# Fitting a helical minibinder to a Bergeyella zoohelcum DUF4625 protein

The site on this DUF4625 domain-containing protein from Bergeyella zoohelcum posed a problem of mixed chemistry. Its strands and neighboring loops placed nonpolar side chains among polar groups, exposed backbone and charges. A binder had to cover the greasy parts while leaving the polar ones paired or in water.

Target sequence: MKHIYSFLALVFTALLVVQCKKDETPELGKIKIDGVGMSIVSAKLTSAKAQNSTDDNIHAFHFYIKDEDAEREVKIVLSHPYNYTNIDGDYNILNNTRQMSITDSFYFVKRGNSTQYYSNLSIGQCSVKKLTDGKYKVSFVMQTENGPMLAGNIHGRVEVQ

Starting binder sequence: MDEEERKKQIKMLKNFLAEVWVKNGNLTKEELEKEGERFKKYYPDIDEDEMKKAIEKFLEVVQ

Predicted complex (target, then binder):
């Protein structure tokens, strides 16, 4: 009987420790959407390497946000010439070398069965620095003509795919 | 100045502030207002009230 209570107490304590460690995981940061800060659930990076000198390297950051009312995605698509060695740099929608894609970058919101999709950027600035151990520093501001302004200052581990 | 040019200048200001913000990180209101005065040197006919509102709104949505 006492051994059963000791065993249950140990299991309960281990579960609490797991929960505390999960709650202590460093956050990637927040994205402000028209001034409302929302926590990023996860971040992914996909890359398509240039195959020849006429192609660009293409990188897409995906930031996922889930709150009580909605699921949201911020996608930022960046390109640079085949001969640039890494993703680092300052990108914008007007730059022909380090370009933030006007049409492939977007903000997506799903509320139940209702979806809303904002693309065709009128404002777009993104600064990227690759750190060690799969970590990135990404700062951005983006807006479509009729959409909210989004701003983020993200620092942390990104799932590279 | 006509309505379309006025809107275009405010859009250019927003892009300029966005560039400064992403390159330098967190800026104070005073620092953004200083950047607005620098922008005004290149666009001296910008609507002063709209510029001030745009700077205040930008700070509100990024800070």
């Amino acid at each position: 009987m006492k051994h059963i209570y000791s065993f249950l107490a140990l299991v309960f304590t281990a579960l609490l420790v797991v929960q505390c460690k999960k709650d202590e995981t460093p956050e990637l940061g927040k994205i402000k959407i028209d001034g409302v800060g929302m926590s990023i659930v996860s971040a992914k990076l996909t890359s398509a390497k240039a195959q020849n000198s006429t192609d660009d390297n293409i990188h897409a950051f995906h930031f996922y946000i889930k709150d009580e009312d909605a699921e949201r995605e911020v996608k930022i698509v960046l390109s640079h010439p085949y001969n640039y060695t890494n993703i680092d740099g300052d990108y914008n929608i007007l730059n022909n070398t380090r370009q933030m894609s006007i049409t492939d970058s977007f903000y997506f919101v799903k509320r139940g069965n209702s979806t809303q999709y904002y693309s065709n950027l009128s404002i777009g600035q993104c600064s990227v620095k690759k750190l060690t151990d799969g970590k990135y520093k990404v700062s951005f501001v983006m807006q479509t003509e009729n959409g909210p302004m989004l701003a983020g200052n993200i620092h942390g581990r990104v799932e590279v795919q | 100045m006509d309505e379309e040019e006025r809107k275009k200048q405010i859009k250019m200001l927003k892009n300029f502030l966005a560039e400064v913000w992403v390159k330098n990180g967190n800026l104070t209101k005073e620092e953004l207002e200083k950047e607005g005065e620098r922008f005004k040197k290149y666009y001296p006919d910008i609507d002063e009230d709209e510029m001030k509102k745009a700077i205040e709104k930008f700070l509100e949505v990024v800070q």

The 63-residue binder met the site mainly through helices 1 and 3. Nothing was measured in a lab: every structure and every effect below came from computational prediction. Each mutation was made in the binder, on the best design so far, and judged against that design.

## 1. A18Y

A18, in helix 1, lay against target Q125 and V141. Replacing it with tyrosine was predicted to be very harmful. The model found no reliable placement for the mutant, probably because an aromatic ring could not fit where a methyl group had met the strands.

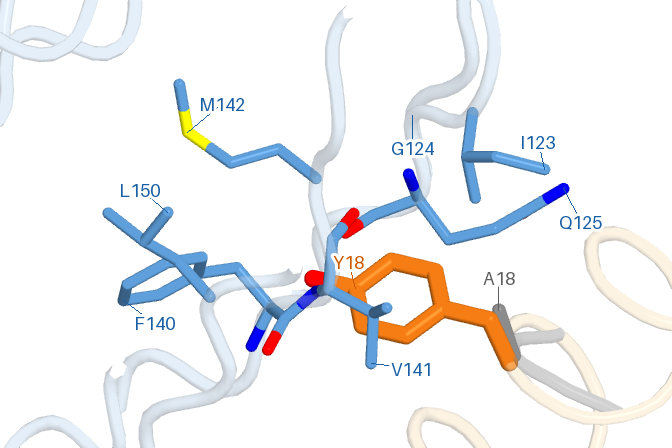
A18Y laid onto the earlier design's pose near target I123, Q125 and V141, with the old side chain in gray, the new one in orange and target residues in blue. The close-ups each come from a single predicted structure, whose polar contacts are dashed; the text follows the consensus of the predictions, so the two can differ.

## 2. V22I

One helical turn along, V22 nestled among target Q125, S127, S139 and F140. Isoleucine here was computed to be unfavorable. It reached the same residues, although binder K23 lost its packing against target D90. The extra carbon may have crowded an already filled space and nudged the helix.

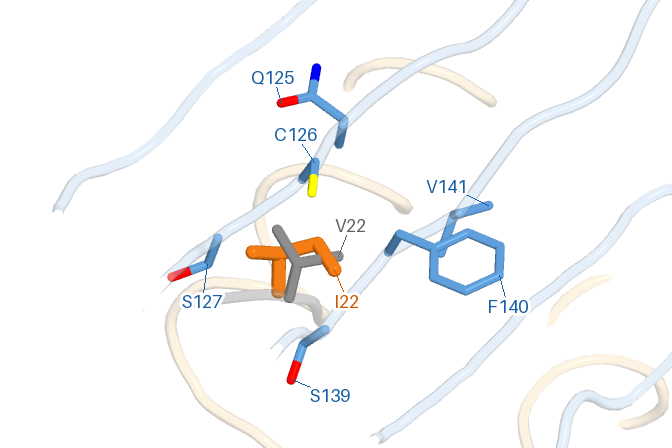
V22I among target Q125, S127, S139 and F140.

## 3. V62H

Near the end of helix 3, V62 rested on target A151. The change to histidine was predicted to destabilize the complex severely, and no dependable binding geometry emerged. A larger, polar ring was probably a poor match for this small nonpolar contact.

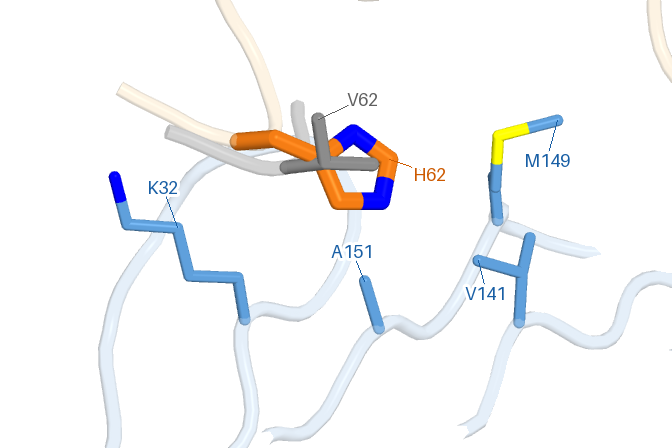
V62H laid onto the earlier design's pose, near target K32, V141, M149 and A151.

## 4. V22Q

Glutamine took the place of the valine that touched target Q125, S127, S139 and F140. The computed effect was strongly unfavorable, with the binder's position left uncertain. Although several of these neighbors were polar, a long side chain ending in an amide apparently could not substitute for compact nonpolar packing.

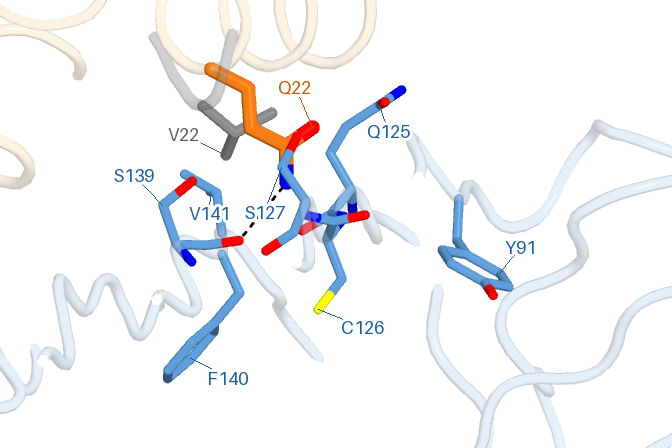
V22Q with target Q125, S127, S139, F140 and their neighbors.

## 5. V22L

Leucine kept position 22 nonpolar while changing the shape presented to target Q125, S127, S139 and F140. It was predicted to be very harmful. L22 retained Q125, S139 and F140 but traded S127 for C126. Leucine branches farther from the backbone than valine or isoleucine, so its bulk probably landed where the target had little room.

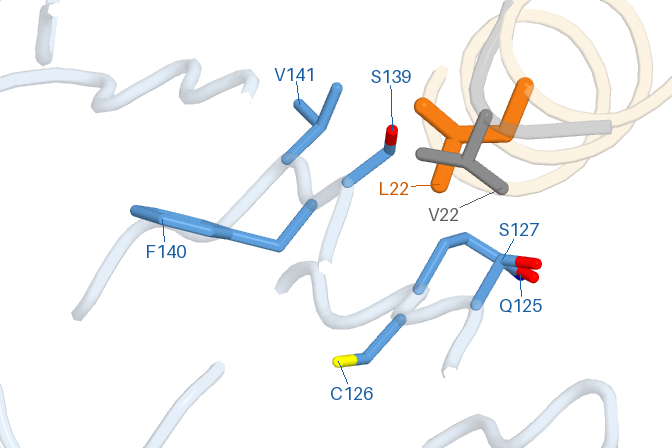
V22L beside target Q125, C126, S127, S139 and F140.

## 6. V22D

Aspartate brought a negative charge to the spot where V22 met target Q125, S127, S139 and F140. A large destabilization of the complex was predicted, and the mutant could not be placed with any certainty. Since aspartate is close to valine in size, the likelier cost was stripping water from a carboxylate, perhaps compounded by nearby target D90.

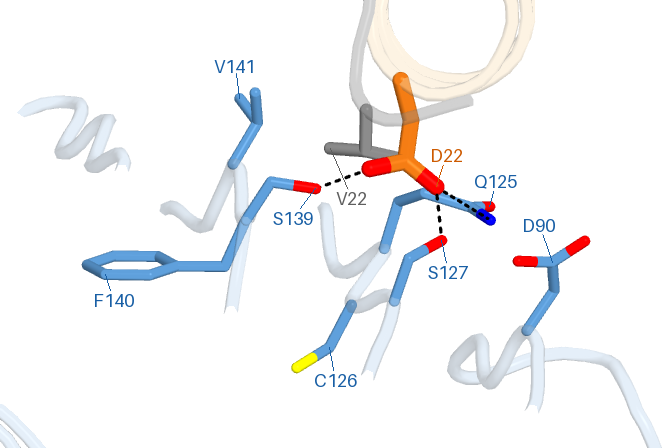
V22D near target D90, Q125, S127, S139 and F140.

## 7. Q63R

The binder's last residue, Q63, used its backbone to hydrogen-bond with target K32. Arginine was predicted to be harmless, with no clear gain either. The bond persisted, as was reasonable for an interaction that did not use the side chain. Q63 stayed in the design.

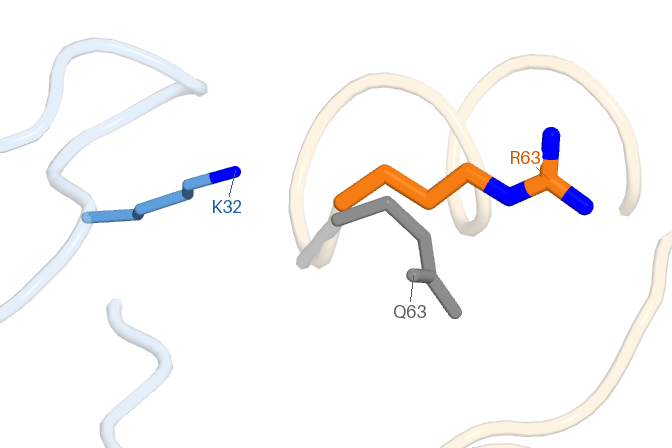
Q63R next to target K32.

## 8. V22N

Asparagine offered a short, uncharged polar group in place of the valine lying on target Q125, S127, S139 and F140. This was computed to be highly unfavorable. N22 formed a hydrogen bond to S139 and still touched S139 and F140, but it lost Q125 and S127. The new bond apparently did not repay the lost packing and the cost of burying an amide.

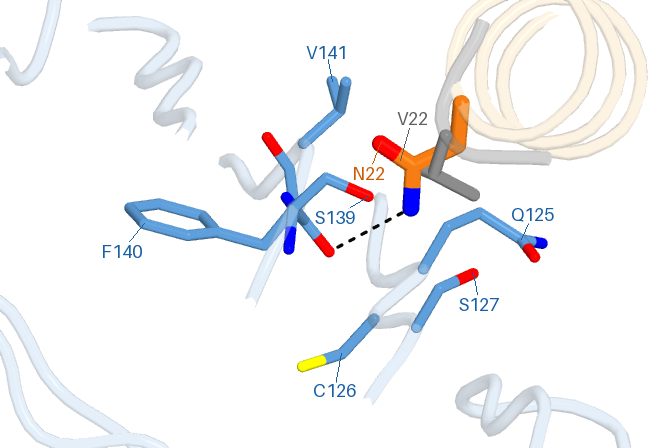
V22N among target Q125, S127, S139 and F140.

## 9. K23I

K23, in helix 1, leaned on target D90 and formed a salt bridge with it. With isoleucine there, the predicted stability of the complex was essentially unchanged. I23 still touched D90 but could not pair with its charge, suggesting that the salt bridge had contributed little. The mutation was not kept.

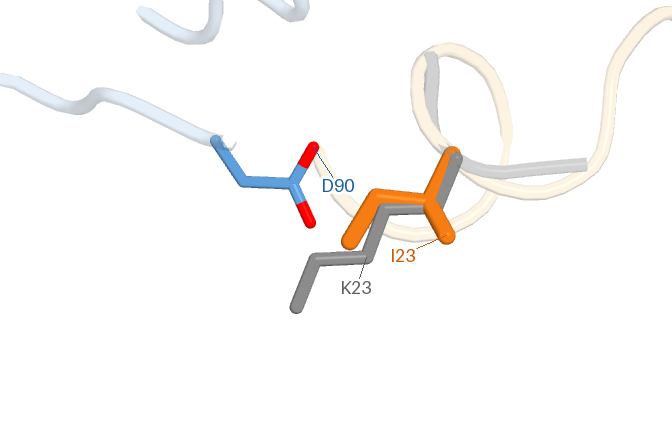
K23I beside target D90.

## 10. A18V

Valine added two methyl groups to the alanine facing target Q125 and V141. The mutant was predicted to be much less stable as a complex. V18 kept both neighbors and reached I123, but binder K11 lost its contact with target S122 and its salt bridge to E145. Even this modest bulk may have shifted helix 1 on the strands, which, together with A18Y, implied very little spare room.

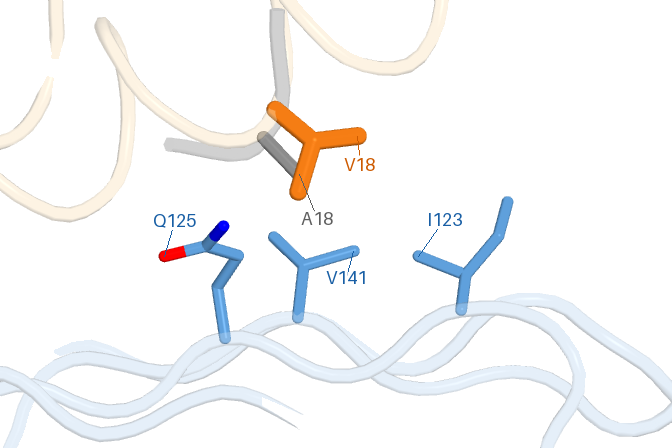
V18 replacing alanine against target I123, Q125 and V141.

## 11. K23S

Serine removed both the reach and the charge with which K23 had engaged target D90. The mutation was computed to be neutral and was not carried forward. S23 made no lasting target contact, and the salt bridge from binder K11 to target E145 also disappeared. Neither charge pair seemed essential.

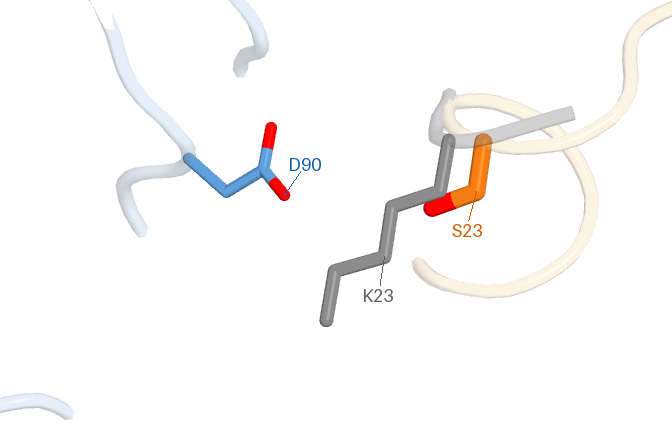
K23S near target D90.

## 12. V62D

The valine resting on target A151 was exchanged for aspartate, a change predicted to be harmful. D62 had no persistent target contact. Nearby, binder K57 gained a salt bridge to target D34, and binder V61 moved from target D34 to K32. The carboxylate probably preferred water, shifting the end of helix 3 and giving up nonpolar packing that the new salt bridge did not replace.

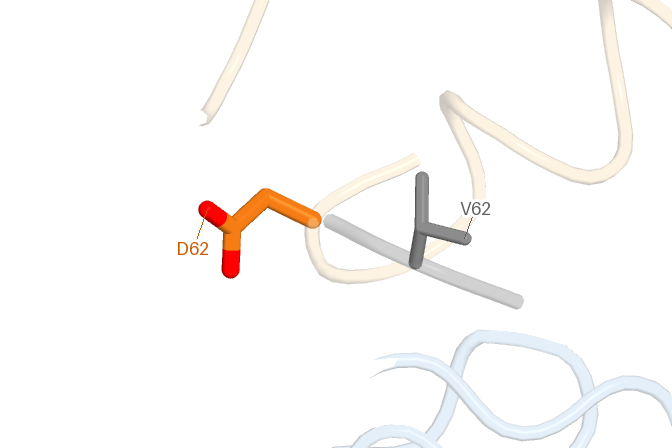
V62D, with the old binder laid onto the new pose and no target residue close enough to be drawn.

## 13. E48N

E48, in helix 3, had no regular contact with the target. Asparagine at this position was predicted to be helpful, and the mutant became the best design so far. N48 did not engage the target either, so contacts did not explain the gain. Removing a negative charge might have acted indirectly, through the binder's own structure or its overall electrostatics.

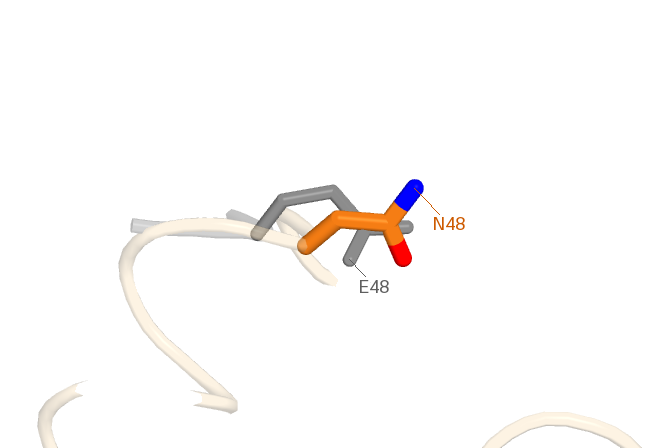
E48N, with no target residue near enough to be drawn.

## 14. K14G

In the design now carrying E48N, K14 of helix 1 lay against target I123. Glycine was predicted to be harmless but no better, so lysine stayed. G14 only grazed I123. Binder N15 gained hydrogen bonds to the target's G124 backbone and, through its own backbone, to Q125. Binder V62 picked up target M149, while V22 lost a contact it had in the E48N design with target V141. These changes may have roughly canceled.

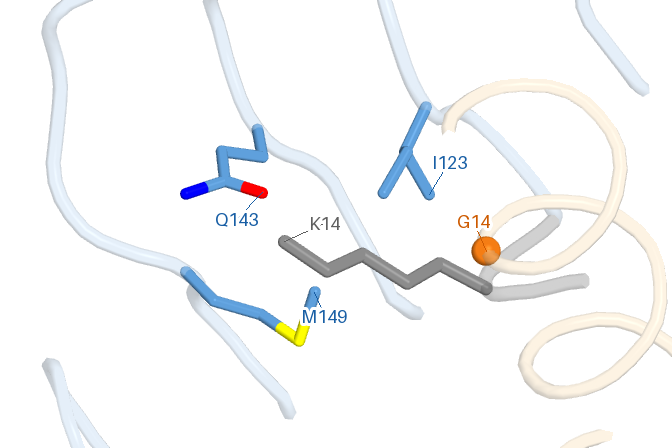
K14G near target I123, Q143 and M149.

## 15. E19G

E19, in helix 1, rested against target Q125. Its mutation to glycine was computed to be favorable, and E19G joined E48N in the best design so far.

G19 hardly reached Q125. Binder N15 now packed against that residue, hydrogen-bonded to it through its own backbone and bonded to the target's G124 backbone. Binder V22 lost target V141, and binder F58 lost target M149. Removing the glutamate may have let the helix settle more comfortably over Q125, despite glycine's low helix propensity. The N15 hydrogen bonds were unlikely to be the whole reason, since K14G had produced them without benefit.

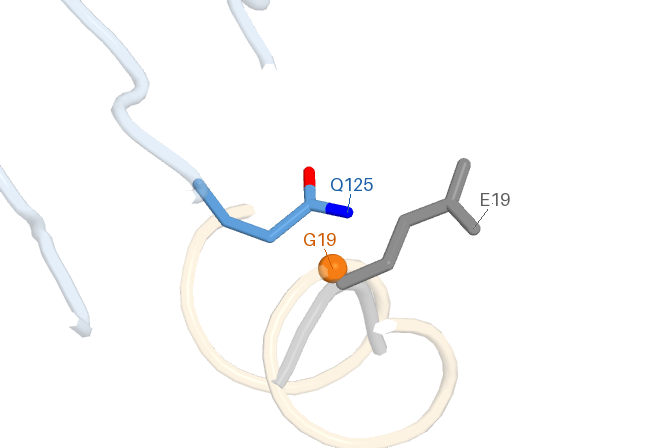
E19G beside target Q125.

## 16. Q63E

On the E19G/E48N design, glutamate replaced the terminal glutamine whose backbone bonded to target K32. This was predicted to destabilize the complex. The backbone bond survived, but no salt bridge with K32 appeared, and target M149 exchanged its contact with binder V62 for one with F58. Because arginine had been tolerated in the starting design, the negative charge was a plausible cause, perhaps through repulsion from target D34. The contacts alone did not settle this.

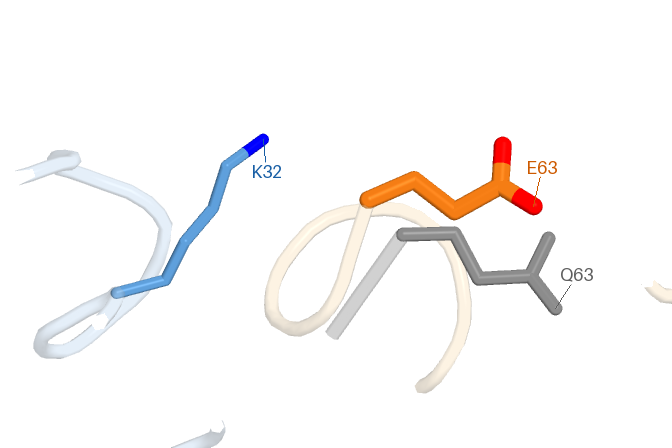
Q63E next to target K32.

## 17. V22L

Leucine was tried at position 22 in the E19G/E48N design, where valine still touched target Q125, S127, S139 and F140. The prediction was strongly unfavorable. L22 contacted Q125, C126, S139, F140 and V141, while binder W21 lost target V141, A151 and G152. Accommodating leucine seemed to pull the neighboring tryptophan off much of its patch, and glycine at position 19 did not rescue the fit.

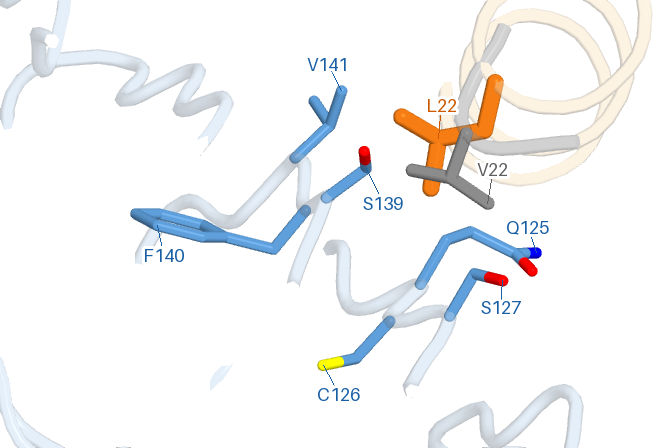
V22L among target Q125, C126, S139, F140 and V141.

## The final design

The best design overall was E19G/E48N. It was predicted to form a more stable complex than the starting binder, with a well-defined modelled interface.

Final binder sequence: MDEEERKKQIKMLKNFLAGVWVKNGNLTKEELEKEGERFKKYYPDIDNDEMKKAIEKFLEVVQ

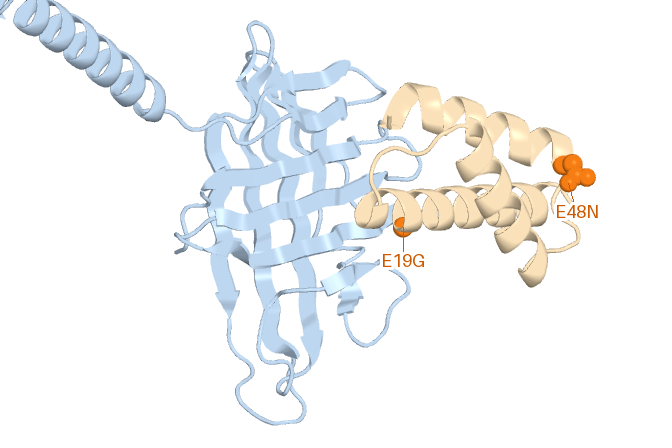
The whole final complex, with the target in pale blue, the binder in pale orange and the changes at binder positions 19 and 48 as orange spheres.

## What the predictions favored at this site

The predictions favored compact nonpolar side chains on helix 1. Binder position 18 was best as alanine against target Q125 and V141, where even valine appeared too large. Position 22 was best as valine against target Q125, S127, S139 and F140. Isoleucine cost less than leucine or the polar and charged replacements, but all were unfavorable. On helix 3, position 62 preferred valine against target M149 and A151 over histidine or aspartate.

Binder W21 covered target V141, A151, G152 and N153. Binder N15 hydrogen-bonded with target G124 and Q125, while binder V61 packed against target D34 and M149 and formed a backbone bond with G35. These positions were never mutated, so the case for an aromatic ring, an amide and a small nonpolar group there rested on modelled contacts alone.

The edges were more forgiving. Binder positions 14 and 23 tolerated losing their lysines, and position 63 held target K32 through its backbone with either glutamine or arginine. Glycine at 19 and asparagine at 48 were each favored over glutamate, for uncertain reasons. The predictions argued against extra bulk at 18 or 22, polar groups at 22 or 62, and a negative side chain at 63.